The target is the bacterial RNA polymerase subunit sigma-24.

Target sequence: MEDLSSLSDNDLIIEARNGNDPAFTTLVYRHDRNVLSMIAHYCKSSDDAKDIYQEVFLRVYKGLKRFEFRSEFKTWLFRITTNVCLTHQASYRRYQKVSISPDEEGMNPKVEIRSPEEHEPDKQFINAEMKGDIQSAVDSLAPKQKMAFMLKHMHDYKIKEIAKMMDCSEGTIKKYLFIATEKLRLKLKTI

Starting minibinder: SKREKMEELIEYYKERIEELEREFKKAGGDSELRRRIAAEYVEAIQELRALLFLFELLFEGNQ

Here is the predicted structure of the unmutated complex.
Amino acid sequence: MEDLSSLSDNDLIIEARNGNDPAFTTLVYRHDRNVLSMIAHYCKSSDDAKDIYQEVFLRVYKGLKRFEFRSEFKTWLFRITTNVCLTHQASYRRYQKVSISPDEEGMNPKVEIRSPEEHEPDKQFINAEMKGDIQSAVDSLAPKQKMAFMLKHMHDYKIKEIAKMMDCSEGTIKKYLFIATEKLRLKLKTI
Amino acid sequence: SKREKMEELIEYYKERIEELEREFKKAGGDSELRRRIAAEYVEAIQELRALLFLFELLFEGNQ
């Protein structure tokens, strides 16, 4: 009952189901940066990112008793995360009739591209320029194309897993990845 | 050149990952510090993975 940090995800889930709230907290802390990273690459606003993050882990807390161990917890967690992100985007569009969409479509997401290394060596300046170009290209992708790209090439999921996370066919994921790859090739090939 | 800038970014993340691995080993039983280091490590790996794919896409033939 001691050192919860040494338990596997599955062991933590079993403990959390049995009412061990510290086990749930440990599970959250183990994965929260991954979830935040996905949300930050997807979401434009830091306020929306916080809302999405809170909604994700609320759904995890409520749904943990139904987790069936058929997949790794991380896969199930990211399915919830992608659903929340994509649903938030749909609700945002319906709620925002006109204001931002028509004239501010190209606006950079409110992701702090600011380097986390405050010591600012020469590598930081070089990294910021190229990182910014890559981020801008990724941000130009349509929402589902961006999500598929991130899951495949940042999080290293297989197409079958991504299809489950995004609730669509493997063929649809392959299509999203092909389109995303071609857009990134064209956007970044300006040497 | 854009190739050189991307190579420098890739090298930056490779070095960062090695540094974080060393820091994780040094953290011992400090669970909060280990959690922070692990999160930064996962982020660095994710960034490197995307960079390596994009590098191949742009500079390694017809990818």

All structures and effects on binding described here are computed rather than measured, with each outcome reflecting how a structure prediction model judges the interface.

The mutation K5→Y, in the binder's first helix, is inferior to the starting design by the score. Tyrosine still lies against target M130 but cannot form lysine's salt bridge to E129. The position may prefer a flexible, positively charged side chain to an aromatic ring.

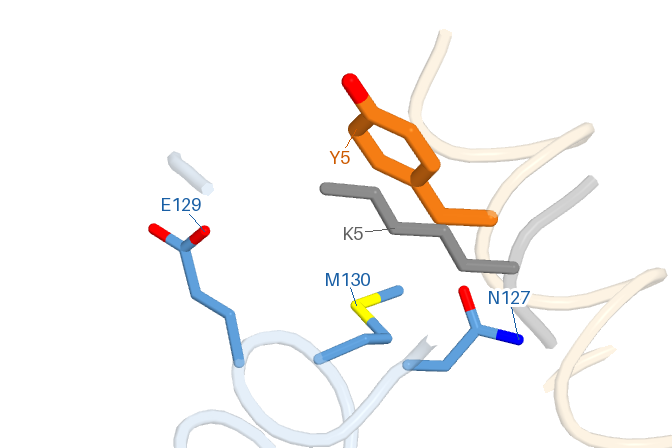
K5→Y, with the old side chain in gray, the new one in orange, and target N127, E129 and M130 in blue. Dashes in these pictures mark polar contacts in a single prediction; the discussion ignores those that don't recur across predictions.

A38→D, in the second helix, is predicted to be advantageous and becomes the running best. Neither residue touches the target consistently. Nearby binder R35 gains a hydrogen bond to target Y29 and approaches the like-charged R33, so the aspartate may help by offsetting local positive charge.

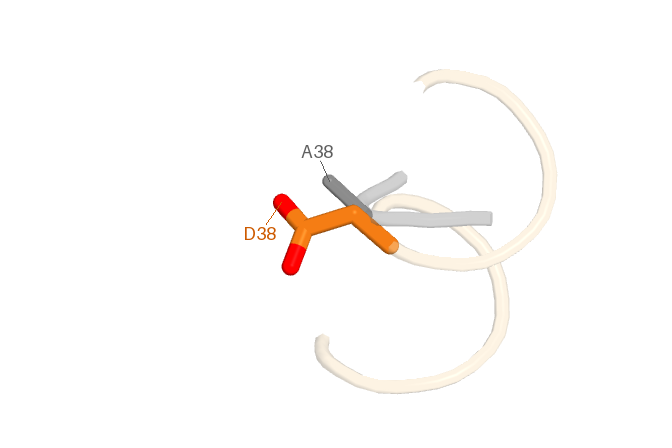
A38→D, with no target residue near enough to draw.

Q46→D, also in the second helix, is inferior to the running best. Aspartate keeps the hydrogen bonds to target S37 and H155 and the packing against M154, but loses contact with H41. Its shorter reach or added charge may be responsible.

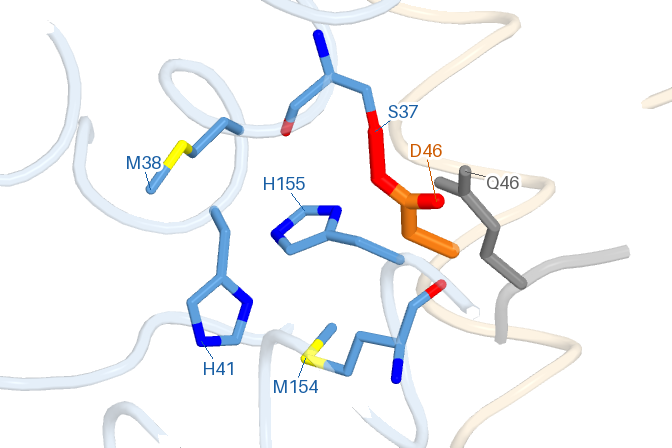
Q46→D among target S37, M38, H41, M154 and H155.

The first-helix pair Y13→F/E15→Q is predicted to be severely damaging. Phenylalanine lacks the hydroxyl of Y13, a residue that hydrogen-bonds to target K131, while E15 has no stable partner. The variant cannot be placed reliably on the target, and neither mutation can be blamed alone.

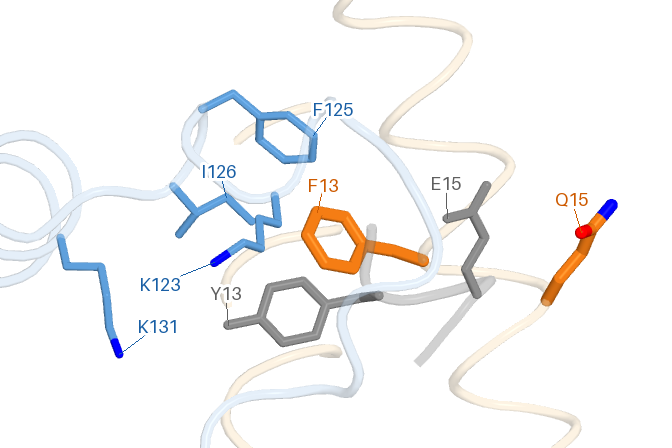
Y13→F/E15→Q with target K123, F125, I126 and K131.

With R49→I in the second helix, the design is far inferior by the score. Arginine rests against target H153, M154 and D156 and hydrogen-bonds to the M154 backbone. The variant's placement is uncertain, but isoleucine's short, nonpolar side chain probably cannot fill this role.

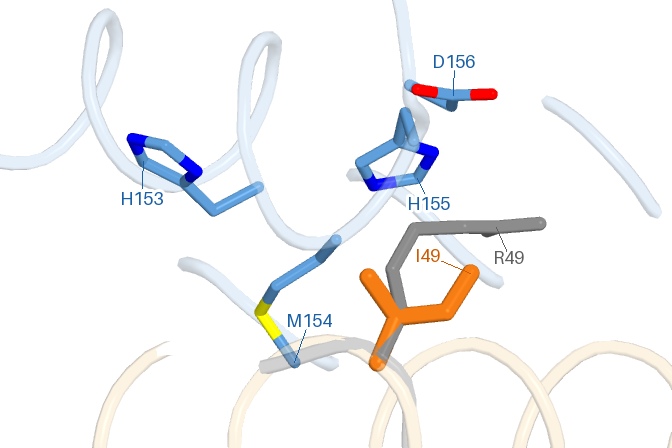
R49→I overlaid on the earlier pose, beside target H153, M154, H155 and D156.

K5→R is predicted to be tolerated, leaving the running best unchanged. Like tyrosine, arginine keeps the contact with target M130 and loses the E129 salt bridge. That bridge therefore seems dispensable, and retained charge or flexibility may explain why arginine fares better than tyrosine.

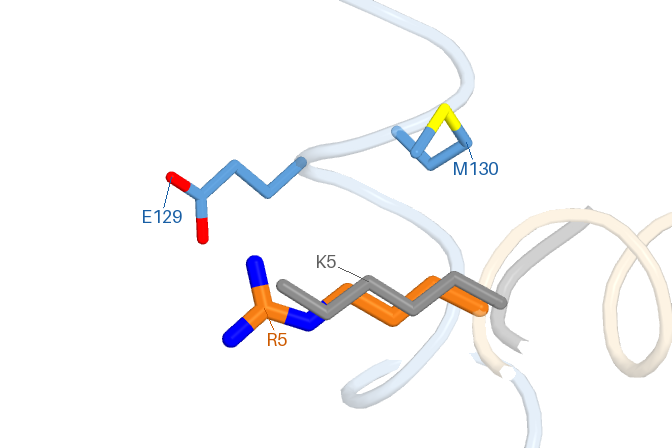
K5→R beside target E129 and M130.

E8→S/A39→F, with a mutation in each helix, is superior by the score, and both are carried forward. Serine replaces glutamate's glancing contacts with a hydrogen bond to target N127. Phenylalanine packs against target R33, which alanine hardly reaches, and binder K5 gains contact with target I126. The polar bond, the larger packing surface or both could account for the gain.

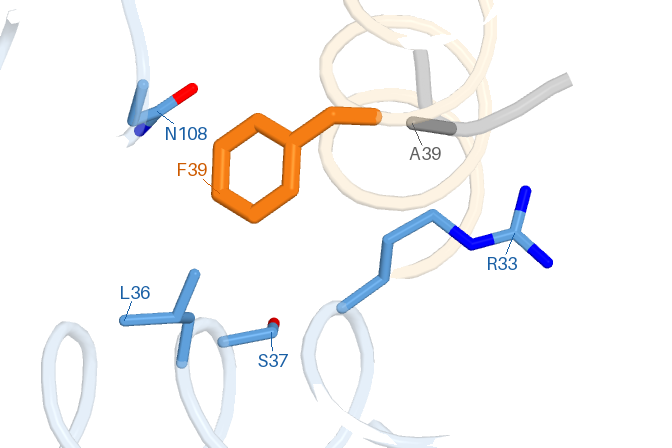
A39→F with target R33, L36, S37 and N108.

In the second helix, E43→V is predicted to be advantageous and joins the running best. Glutamate only grazes target H41 at this stage, and valine only grazes S37 and H41, so the contacts do not explain the improvement.

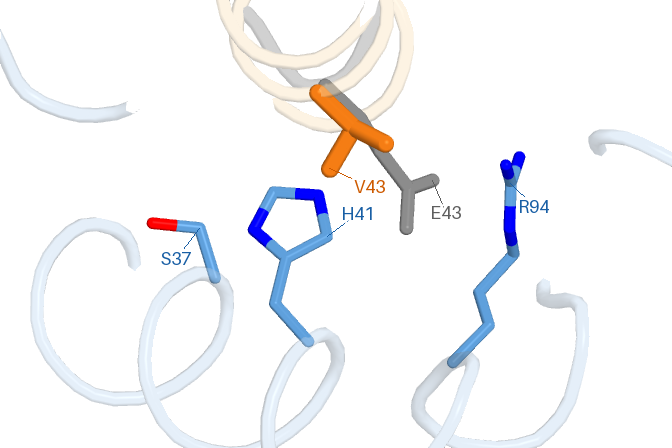
E43→V near target S37, H41 and R94.

Q46→L is predicted to be damaging. Leucine packs against target S37, M154 and H155 but gives up glutamine's hydrogen bonds to S37, H41 and H155. Binder A50 also loses its backbone hydrogen bond to target H153. Together with the aspartate result, this suggests that the site needs both reach and hydrogen bonding.

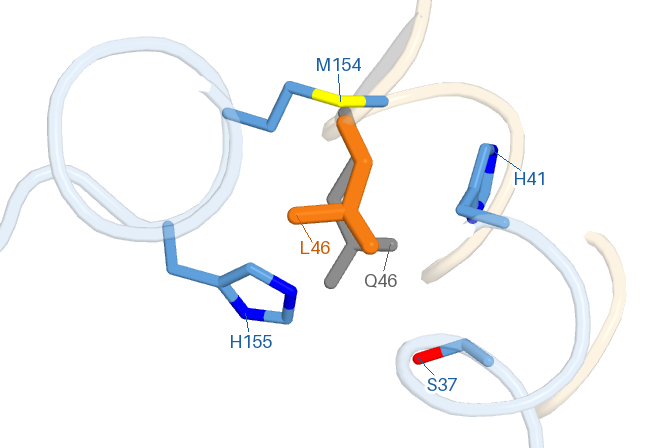
Q46→L among target S37, H41, M154 and H155.

At the next position, E47→D scores level with the running best and is not adopted. Packing against target H41 gives way to a hydrogen bond with it, while binder Y13 loses its bond to target K131. Either acidic side chain appears acceptable here.

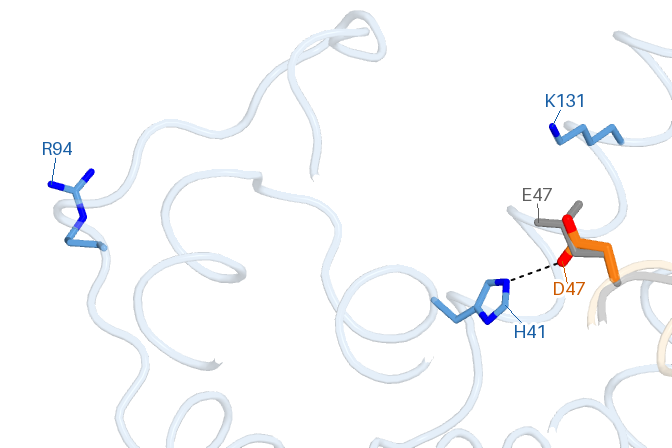
E47→D with target H41, R94 and K131.

The second-helix variant E40→Y/E47→L is far inferior by the score. Position 40 trades a marginal contact with target I100 for equally faint ones with H119 and E120, and leucine loses the contact with H41. The binder shifts, breaking the salt bridge from its K5 to target E129 and loosening its L9 from target N127 and M130. Either mutation could drive this movement.

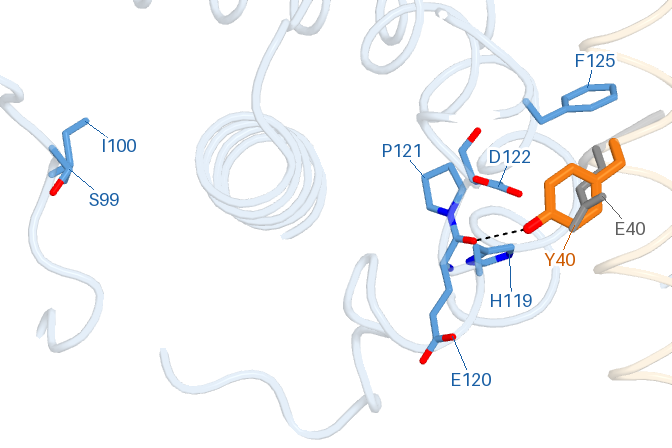
E40→Y with surrounding target residues, including I100, H119 and E120.

E40→G/Q46→E is predicted to be highly damaging, and no reliable arrangement of the complex emerges. Glycine may destabilize the second helix, while glutamate removes the amide donor from the residue that bonds to target S37, H41 and H155. Their effects cannot be separated.

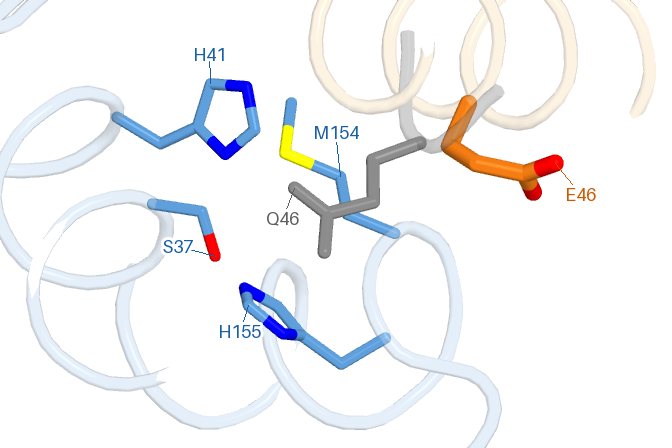
Q46→E overlaid on the earlier pose, among target S37, H41, M154 and H155.

E19→S, in the first helix, is neutral by the score and is not kept. Glutamate has no lasting target contact and serine merely brushes target I113, consistent with a peripheral position.

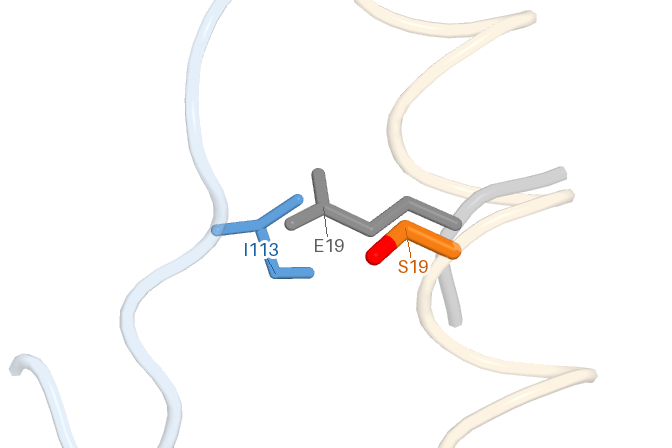
E19→S near target I113.

N62→V, in the binder's C-terminal loop, is predicted to be tolerated, and the running best stands. Neither side chain engages the target steadily, so the added hydrophobic surface apparently finds no partner.

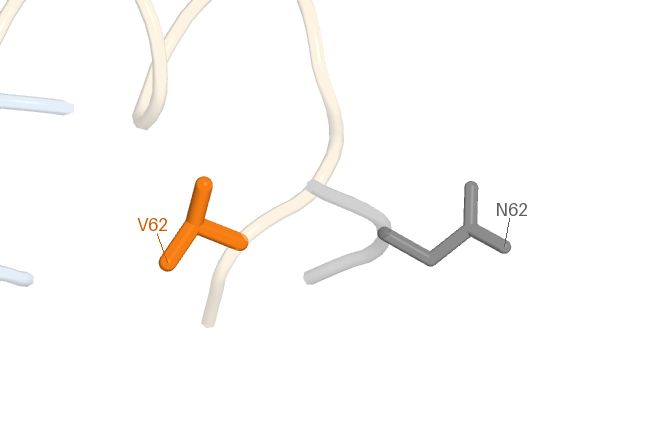
N62→V, with the old binder overlaid on the new pose and no target residue near enough to draw.

The first-helix combination K2→L/E19→S leaves the score essentially unchanged and is set aside. Lysine's hydrogen bonds to the backbone of target L188, K189 and I191 are exchanged for leucine packing against M130, while position 19 stays unengaged. Binder M6 also gains contact with target M130, though binder K5 and Y13 lose their polar links. New hydrophobic packing may balance these losses.

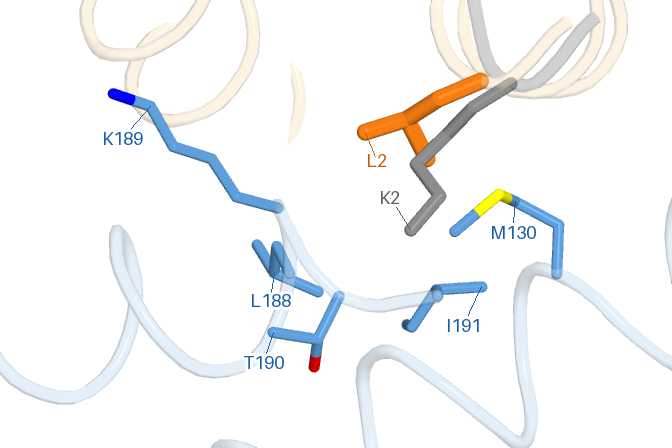
K2→L with target M130, L188, K189, T190 and I191.

K2→E/F39→E is inferior to the running best. Glutamate at position 2 forfeits the bonds to the target backbone and sits near the negative charge of target D133. At position 39, it loses the ring's packing, which in the running best is against target L36 and S37. Repulsion and lost contacts are both plausible causes.

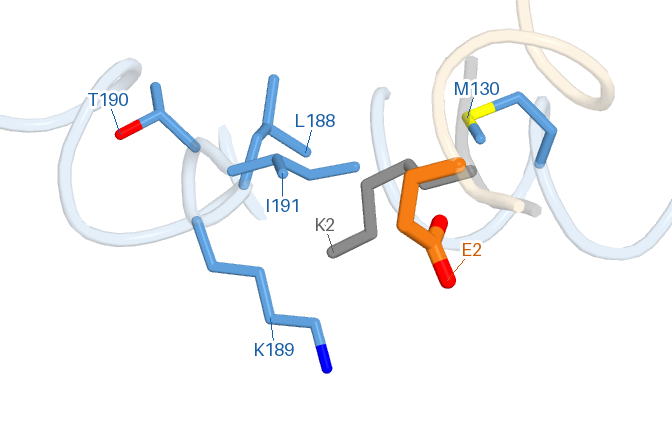
K2→E with target M130, L188, K189, T190 and I191.

S31→E, early in the second helix, is predicted to make no real difference and is not retained. Neither residue has a persistent partner on the target.

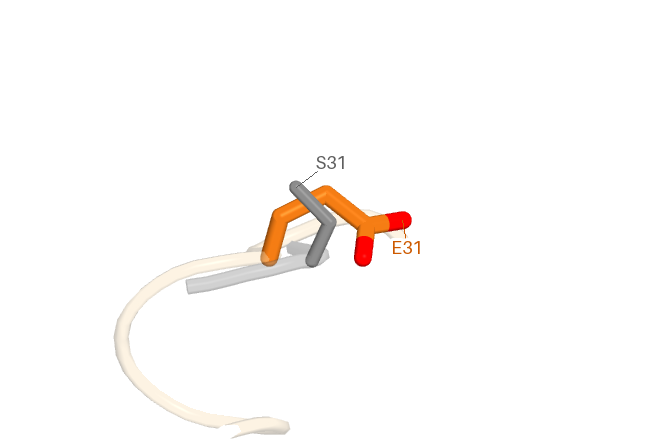
S31→E, with no target residue near enough to draw.

The overall best design carries E8→S/A38→D/A39→F/E43→V. It is far superior to the start by the score, and its interface is predicted with confidence.

Final sequence: SKREKMESLIEYYKERIEELEREFKKAGGDSELRRRIDFEYVVAIQELRALLFLFELLFEGNQ

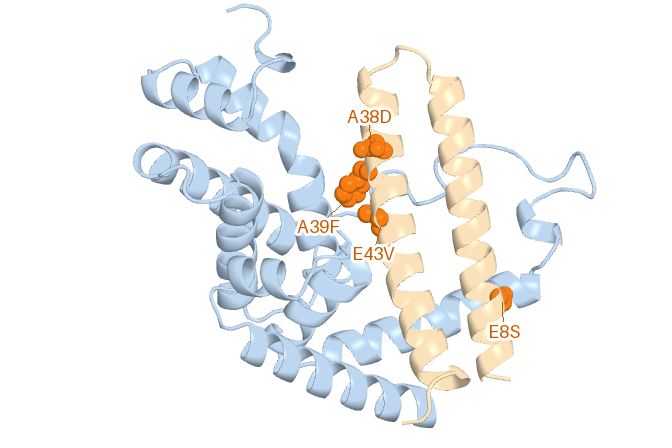
The final complex, with the target in pale blue, the binder in pale orange and side chains that differ from the start as orange spheres.

The predictions favor a binder whose second helix presents long, hydrogen-bonding side chains at positions 46 and 49: a neutral glutamine linking target S37, H41 and H155, and an arginine reaching the M154 backbone. Beyond them, binder A50, F53, L54, L57 and L58 form a hydrophobic face against a target patch that includes F149, L184 and L188, although no variant tests these positions. Earlier in the helix, the favored design has an acidic D38, which ultimately forms a salt bridge with target R33, an aromatic F39 against target L36 and S37, and valine rather than glutamate at 43. Either acid serves at 47.

On the binder's first helix, the predictions favor a positive side chain at 5, with S8, L9 and Y13 meeting target N127, M130 and K131. Binder positions 19, 31 and 62 accept the substitutions tried. The predictions argue against tyrosine at 5, aspartate or leucine at 46, and isoleucine at 49. They also disfavor Y13→F/E15→Q, E40→Y/E47→L, E40→G/Q46→E and K2→E/F39→E, but that evidence applies only to each pair as a whole.